The target here is a DUF2442 domain-containing protein from Methylococcales, and the sequence below may be one domain of it. The binder is a nanobody, a single antibody domain that usually meets its target through three loops, CDR1, CDR2 and CDR3. Every structure and every outcome described here is computed from modelled complexes of the two proteins; none has been measured, and whether any of these designs really binds is unknown.

Target sequence: MRTATTTETHQALGIIPSAPWRVLNIKIEPCHRLQVTFMDGSTGWVDLSQWLRSGRIDGSIFEALREEDFFRLAAVELGVITWPNGADLSPDAMYDALQQSAEWKPS

Starting binder sequence: EVQLVESGGGQVETGGSLRLSCQASGSIEIFEAFAWFRQRPGKEREFVATIDNEDGKTTYGSSVKGRFTISRDNAKSTVYLQMNSLKPEDTAVYYCYAPGSSSRSWGQGTQVTVSS

Backbone model:
């Protein structure tokens, strides 16, 4: 569920971004977690620990993210969370999930 | 926007040492970490070393651990990579990288060539 406070504050100020799902900034947390802020000011947490431990990503570009020291090298580029090896997270799927819950924990 | 400029590359014999520098155009304290990557001929860019800006923790790629040391000097806005006991397989373009909460920066790279 979308946080009503953040979205309503932007609407009350008359500022509604054209691409609210774009990532504004991130904060790296231990244990494969990220705090994400979107262009509309909404926030949430992303926990990739379960997905990264799964066998589904074996052999993929995401394998490197299992190492915490590599994971923490995430950055935002053009509204997208990216890692130095080219891995990225779809902002659309993440935004949609975080409008419904304070935390997104893909499996 | 912060720009990163590498220097200190060059040619050195096997067993030799080089120190690479990465000069930032602003304060490096605003970045969460700094890292060095390298790209060997015909290979993908690979991780070399990282230093955390808060606690100073360093981590190294397995092929360079024990031979390379990453460090920083905040007063000079500079990150270093000390490379000792160099091998021909260390020949690569070395890149400085700074992740950020809302942006990121790569340097243009500096060539290191280790001759046998």
């Amino acid at each position: 569920m979308r946080t009503a406070t953040t979205t309503e504050t932007h609407q009350a100020l008359g500022i509604i971004p054209s691409a609210p799902w774009r990532v504004l900034n991130i904060k790296i947390e231990p244990c494969h977690r990220l705090q994400v802020t979107f262009m509309d000011g909404s926030t949430g947490w992303v926990d990739l620990s379960q997905w990264l431990r799964s066998g589904r990503i074996d052999g993929s570009i995401f394998e490197a993210l299992r190492e915490e020291d590599f994971f923490r090298l995430a950055a935002v580029e053009l509204g997208v969370i990216t890692w130095p090896n080219g891995a990225d997270l779809s902002p659309d799927a993440m935004y949609d999930a975080l409008q419904q819950s304070a935390e997104w924990k893909p499996s | 926007e912060v720009q990163l400029v590498e220097s200190g590359g060059g040619q050195v014999e096997t067993g030799g040492s080089l120190r690479l520098s990465c000069q930032a155009s602003g304060s490096i304290e605003i970045f969460e970490a700094f890292a060095w990557f390298r790209q060997r001929p015909g290979k993908e860019r690979e991780f070399v070393a990282t230093i955390d800006n808060e606690d100073g923790k360093t981590t190294y790629g397995s092929s360079v651990k024990g031979r390379f040391t990453i460090s920083r000097d905040n007063a000079k806005s500079t990150v270093y990579l000390q490379m000792n006991s160099l091998k021909p397989e260390d020949t690569a373009v070395y890149y400085c990288y700074a992740p950020g909460s809302s942006s990121r920066s790569w340097g243009q790279g500096t060539q290191v060539t280790v001759s046998s």

Residues are numbered sequentially along each chain as shown, not by an antibody scheme. The starting design has no pose the model can trust, so it sits against the target in no settled way and none of its residues can be assigned a partner. Single substitutions are tried in turn, each on the best design so far, and one is carried forward only if it is predicted to improve binding.

The first candidate carries I51V, in CDR2 of the binder. Isoleucine and valine are both nonpolar and branched, valine being smaller by one carbon. What Ile51 touches in the starting design is unknown. Computed scoring of I51V against the target places it about level with the best design so far. The pose remains unsettled, and so small a change in size may simply matter little. The starting design stays in place.

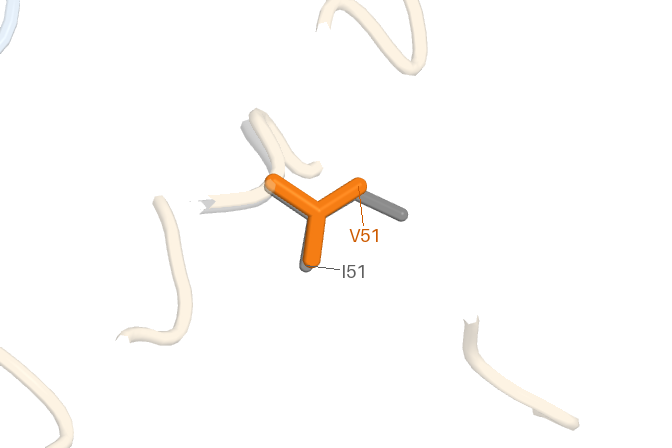
Close-up of I51V, the old side chain in gray and the new one in orange; target residues would be blue, but none is close enough to be drawn. These views use one predicted model apiece and draw its polar contacts as dashes; the text counts only contacts that most of the models share.

The next candidate turns to CDR3 with P99I. Proline stiffens the backbone, while isoleucine is nonpolar but leaves the chain freer to move. No partner can be named for Pro99 at this stage. For P99I, the model expects binding to fall. The new side chain has no reliable contacts either, so the loss cannot be traced to a particular partner; a less rigid loop is one possible reason. Pro99 is kept.

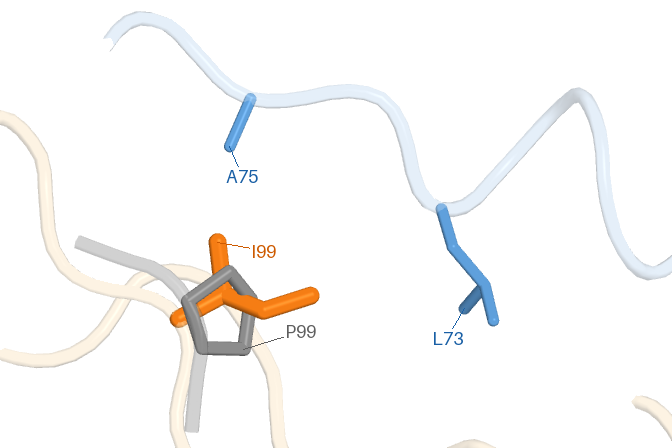
Close-up of P99I, with the old binder laid onto the new pose and target residues Leu73 and Ala75 drawn.

Three positions along CDR3, S102L replaces a small polar side chain with a larger, nonpolar one. The contacts of Ser102 are undetermined in the starting design. S102L — predicted call: worse. Leucine gains no dependable placement, and the model offers no contact to explain the drop. The serine stays.

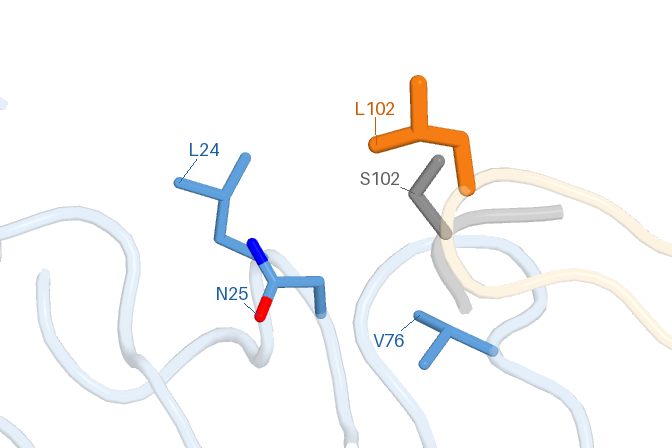
Close-up of S102L, with target residues Leu24, Asn25 and Val76 drawn.

At the start of CDR3, Y97Q exchanges a large aromatic side chain for a smaller one that is polar throughout. Tyr97 has no assignable partner in the unsettled starting pose. Predicted scoring of Y97Q against the target places it below the best design so far. Gln97 is no better placed, but the loss of the aromatic ring may be part of the cost. Tyr97 is retained.

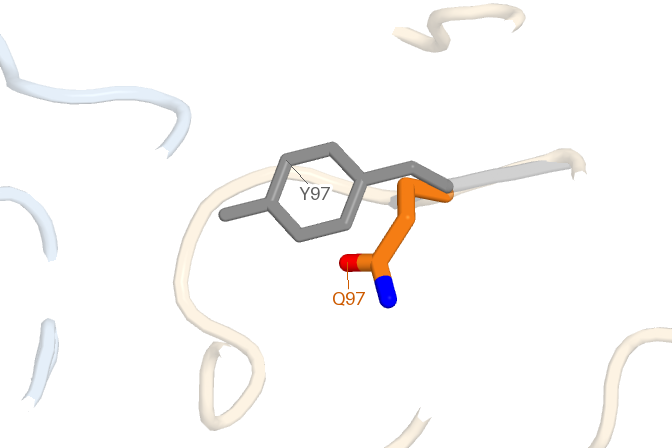
Close-up of Y97Q, with the old binder laid onto the new pose; no target residue is close enough to be drawn.

Position 102 in CDR3 returns with S102F, which puts an aromatic ring where the small serine was. The starting design is still the reference, so the surroundings of Ser102 are as uncertain as before. For S102F, the model expects binding to fall. Phe102 finds no trustworthy position. Both large nonpolar side chains tried here on the starting design are predicted to be worse, so bulk may be the difficulty. Serine remains.

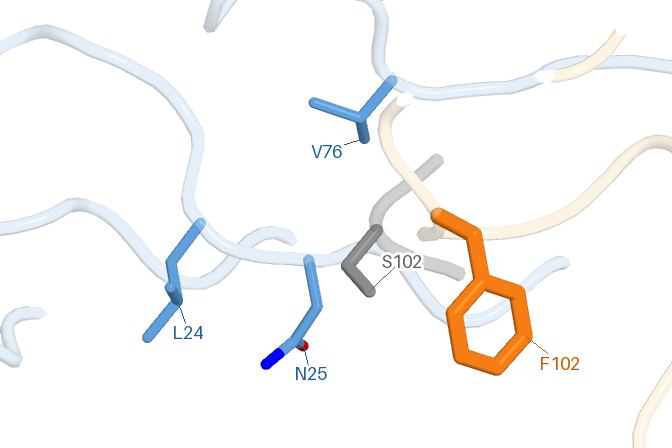
Close-up of S102F on the starting design, with target residues Leu24, Asn25 and Val76 drawn.

Position 97 is also revisited, this time with Y97K. Lysine is long and flexible like glutamine, but carries a positive charge. The partners of Tyr97 are still unresolved. Y97K — predicted call: worse. Lys97 has no settled contacts. Since neither the neutral glutamine nor the charged lysine does as well as tyrosine, the aromatic ring they both lack is a reasonable suspect. The design is unchanged.

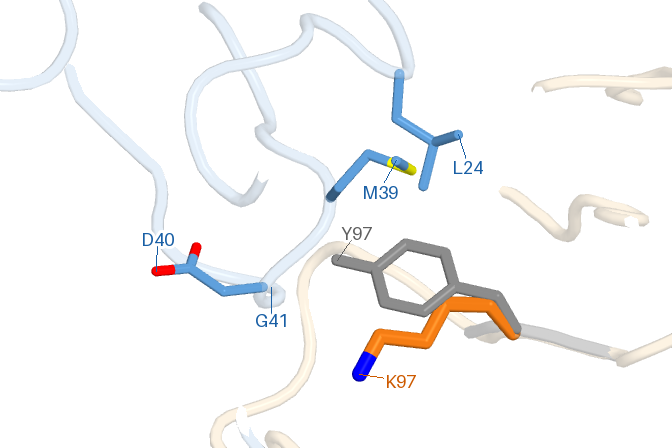
Close-up of Y97K, with the old binder laid onto the new pose and target residues Leu24, Met39, Asp40 and Gly41 drawn.

In CDR1, A35E replaces a tiny nonpolar side chain with a longer, negatively charged one. Whether Ala35 meets the target at all cannot be read from the starting model. Modelled scoring of A35E against the target places it below the best design so far. Glu35 has no reliable partner, and a buried or crowded position would tolerate the added size and charge poorly, though the model does not show which applies. Alanine stays.

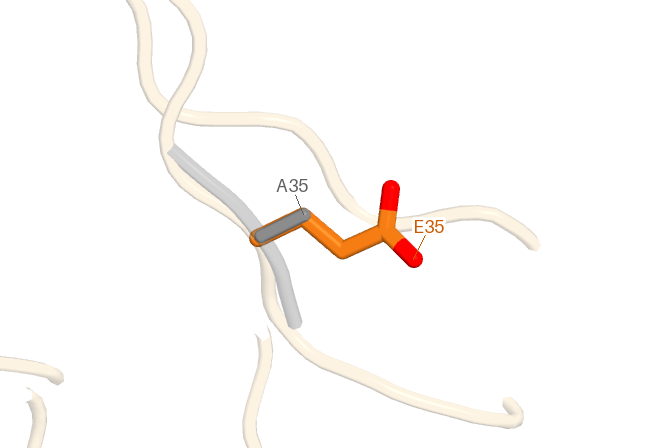
Close-up of A35E, with the old binder laid onto the new pose; no target residue is close enough to be drawn.

The candidate T59K works near the end of CDR2, trading a compact polar side chain for a long positive one. The contacts of Thr59 are not established. For T59K, the model expects binding to fall. Lys59 is not placed well enough to say what it meets, and the reason for the loss stays open. Threonine is kept.

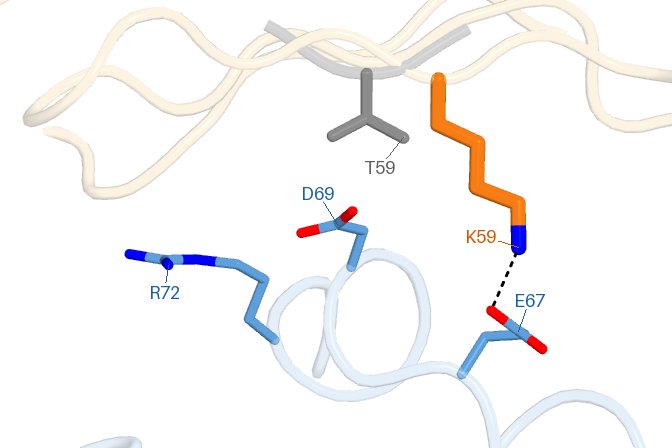
Close-up of T59K, with target residues Glu67, Asp69 and Arg72 drawn.

Also in CDR2, G56D gives a side chain, and a negative charge, to a position that had neither. Gly56 can touch a target only through its backbone, and here no such contact can be confirmed. G56D — predicted call: no real difference. Asp56 brings no recognizable partner, so the added charge appears to go largely unused. Glycine stays.

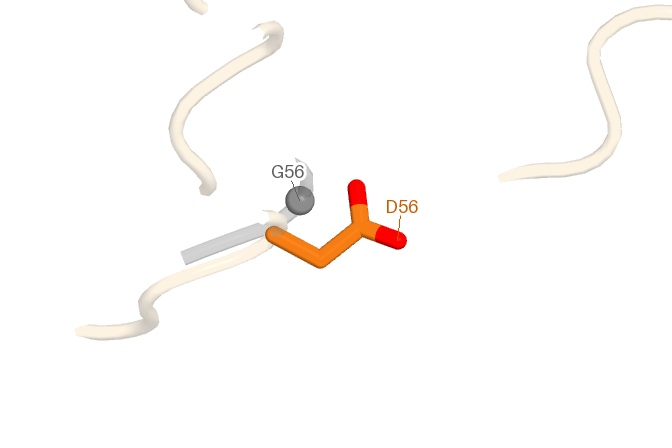
Close-up of G56D; no target residue is close enough to be drawn.

D52F, in CDR2, replaces a short acidic side chain with a large aromatic one, removing a negative charge and adding nonpolar surface. Asp52 has no identifiable partner beforehand. Computed scoring of D52F against the target places it far above the best design so far. Phe52 now has a clear place, packed against the target's Asp69, Arg72 and Leu73. The likely reason is that the ring offers Leu73 a nonpolar surface that aspartate could not. The best design so far now carries D52F.

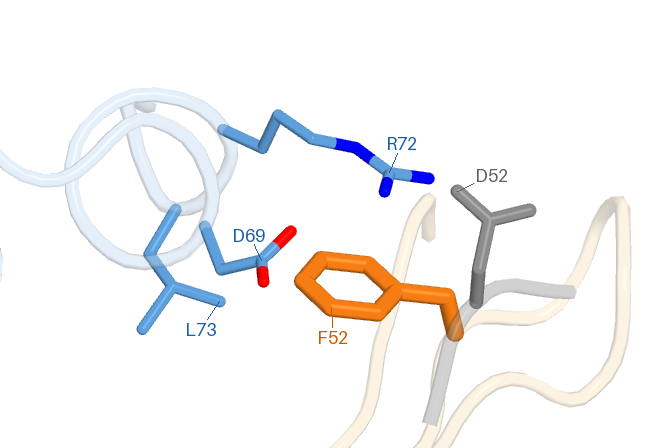
Close-up of D52F, with target residues Asp69, Arg72 and Leu73 drawn.

With Phe52 in place, E29L changes a charged CDR1 residue to a nonpolar one. Glu29 makes no lasting contact with the target. For E29L, the model expects binding to hold at about the same level. Leu29 makes no lasting contact either, which fits the flat result: a side chain away from the interface has little to change. Glu29 is retained.

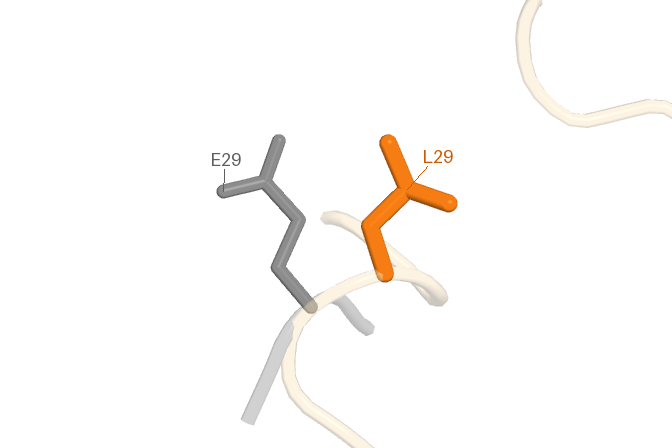
Close-up of E29L; no target residue is close enough to be drawn.

In CDR3, G100T adds a small, branched polar side chain where there was none. Gly100 lies lightly against the target's Ala74, Ala75 and Val76. G100T — predicted call: better. Thr100 itself keeps only a light touch on Ala75, but its neighbor Pro99 now packs against that same alanine. The gain may therefore come through the neighbor, perhaps because threonine leaves the loop less flexible than glycine does. G100T joins D52F in the best design so far.

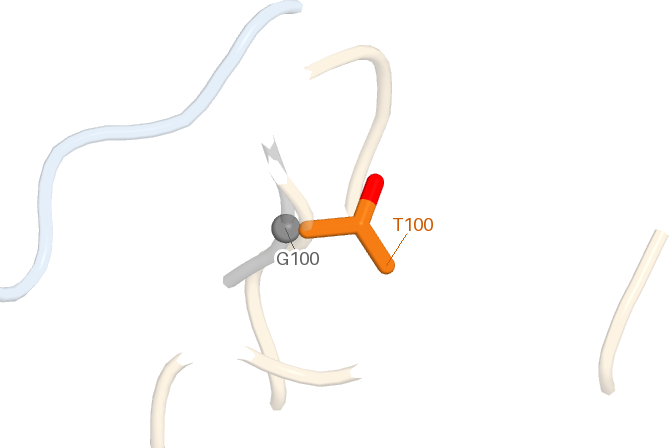
Close-up of G100T; no target residue is close enough to be drawn.

Further along CDR3, S103L swaps a small polar side chain for a larger nonpolar one. Ser103 has slight contact with the target's Ala75 and Val76. Predicted scoring of S103L against the target places it below the best design so far. Leu103 touches the same two residues, just as lightly, so the contacts do not explain the loss. The serine stays.

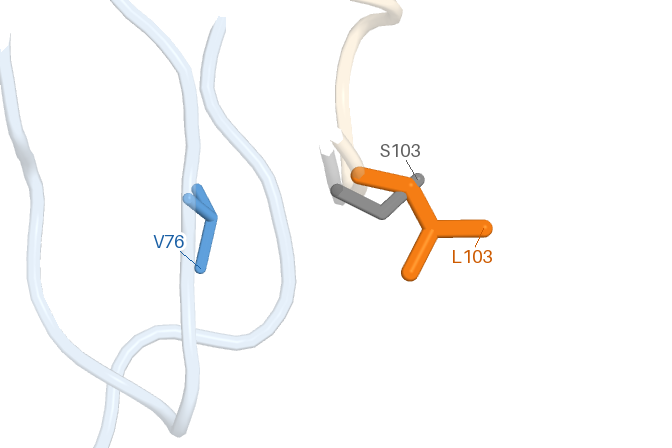
Close-up of S103L, with target residue Val76 drawn.

N53I, beside Phe52 in CDR2, exchanges a polar side chain for a nonpolar one. Asn53 holds no stable contact with the target. For N53I, the model expects binding to hold, roughly matching the best design so far. Ile53 also remains without a stable partner, so the change in polarity probably goes unnoticed by the target. Asparagine is kept.

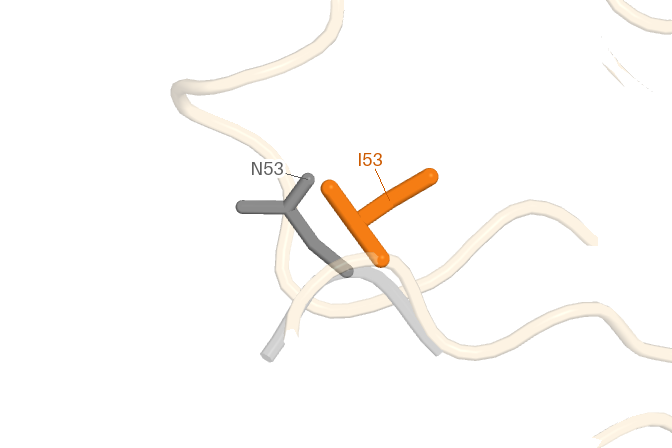
Close-up of N53I; no target residue is close enough to be drawn.

In CDR1, E32N replaces a negatively charged side chain with a shorter, neutral, still polar one. Glu32 has no persistent contact with the target. E32N — predicted call: better. Asn32 now grazes the target's Ile28. Losing a charge near a nonpolar residue may help, although so slight a contact is thin support for any explanation. The best design so far becomes D52F/G100T/E32N.

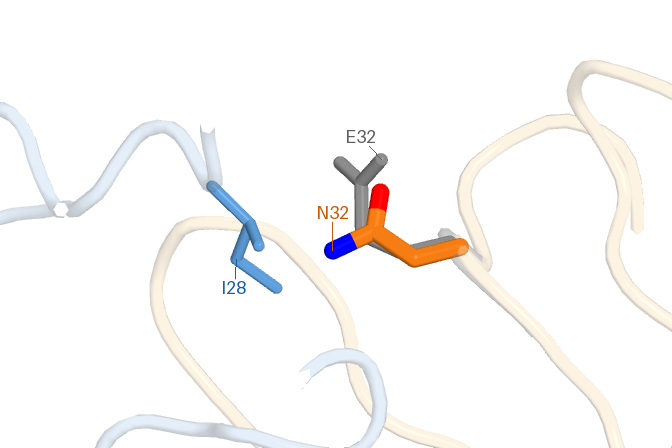
Close-up of E32N, with target residue Ile28 drawn.

Position 99 in CDR3 is tried again with P99E, which puts a flexible, negatively charged side chain in place of proline. Pro99 now packs against the target's Leu73 and Ala75. Modelled scoring of P99E against the target places it far below the best design so far. The pose itself is no longer dependable, and Glu99 has no assignable contacts. A charge suits two nonpolar neighbors badly, which may account for the size of the loss. It cannot be the whole story at this position, since nonpolar isoleucine was also predicted to be worse. Proline is kept.

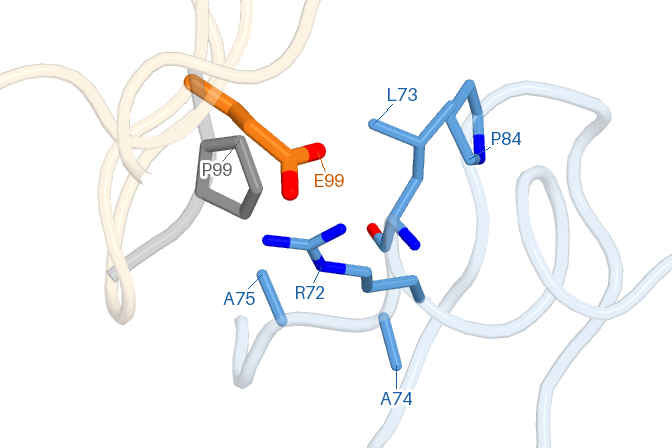
Close-up of P99E, with target residues Arg72, Leu73, Ala74, Ala75 and Pro84 drawn.

S102F is tested once more, now on the improved design. This time Ser102 has a known partner, packing against the target's Asn25. For S102F, the model expects binding to hold at about the same level, not to fall as it did on the starting design. Phe102 brushes Leu24, Asn25 and Val76, meeting more residues but none of them firmly, so the larger ring may gain little for its size. The same substitution can evidently fare differently when its surroundings change. Serine stays.

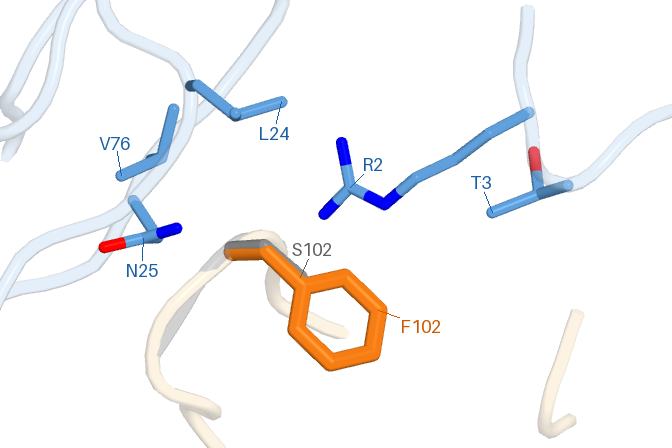
Close-up of S102F on the improved design, with target residues Arg2, Thr3, Leu24, Asn25 and Val76 drawn.

In CDR2, D55E lengthens an acidic side chain by one carbon and keeps its charge. Asp55 forms a salt bridge with the target's Arg72. D55E — predicted call: no clear difference. Glu55 keeps that salt bridge, but Phe52 no longer packs on Leu73, nor Lys57 on Asp69. The preserved charge pairing may offset those losses. Aspartate is retained.

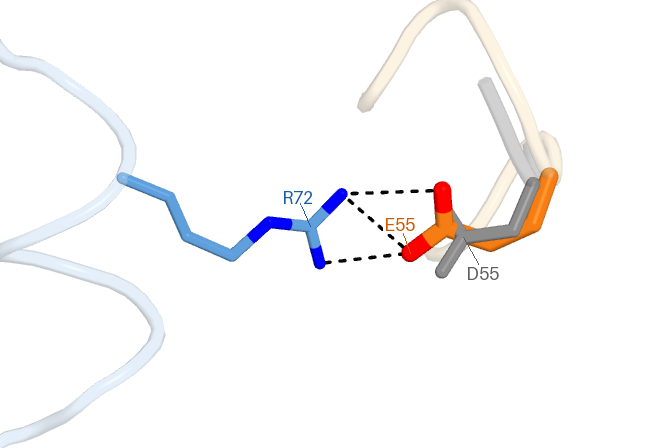
Close-up of D55E, with target residue Arg72 drawn.

The series ends here, and the overall best is the design carrying D52F/G100T/E32N, predicted to bind far better than the starting design and modelled with a well-defined interface.

Best binder sequence: EVQLVESGGGQVETGGSLRLSCQASGSIEIFNAFAWFRQRPGKEREFVATIFNEDGKTTYGSSVKGRFTISRDNAKSTVYLQMNSLKPEDTAVYYCYAPTSSSRSWGQGTQVTVSS

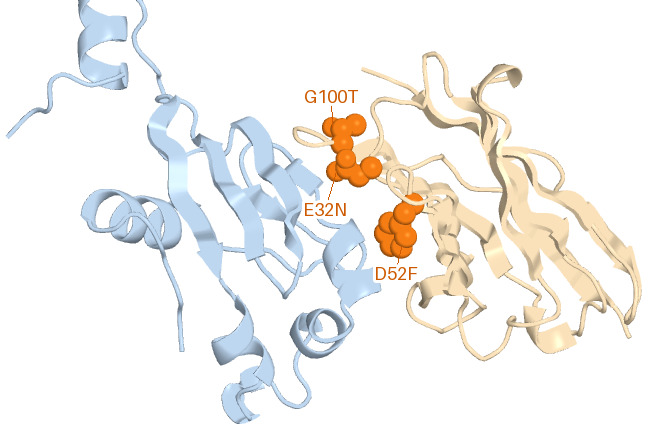
The whole complex of the best design, target in pale blue and binder in pale orange, with the side chains that differ from the start shown as orange spheres.

What the predictions favor is a binder that combines nonpolar packing with well-matched charges. The target's Leu73 and Ala75 form a nonpolar center. Phe52 packs on Leu73, as well as on Asp69 and Arg72, and replacing aspartate with this aromatic residue brought the largest predicted gain. Pro99 packs on both Leu73 and Ala75; isoleucine and glutamate are each predicted to be worse there, glutamate by far, so proline is favored and a negative charge is best avoided.

Around that center the charges are paired. Binder Asp55 faces the target's Arg72, and glutamate serves about as well. Lys57 pairs with Asp69, and Arg104 with Glu77, though neither was varied. Thr59 packs on Asp69, and lysine is predicted to be worse there, so an opposite charge nearby does not guarantee a gain.

Near the target's Pro84, aromatic side chains gather: Phe37, Tyr97 and Trp106. Tyr97 also hydrogen-bonds through its side chain to the backbone of Leu73, and both nonaromatic replacements are predicted to be worse. Phe37, which also packs on Phe70, and Trp106 were not tested.

Along the strand containing Asn25 and Ile26, small residues suffice. Ser101 bonds backbone to backbone with Ile26, and Ser102 packs on Asn25. Larger nonpolar residues at 102 are predicted to bring no gain, and leucine at 103 to be worse. Threonine at 100 and asparagine at 32 are favored over the residues they replaced, though their own contacts are slight and the reasons remain uncertain. Positions 29 and 53, which have no lasting contact, appear to offer little to gain from a nonpolar side chain.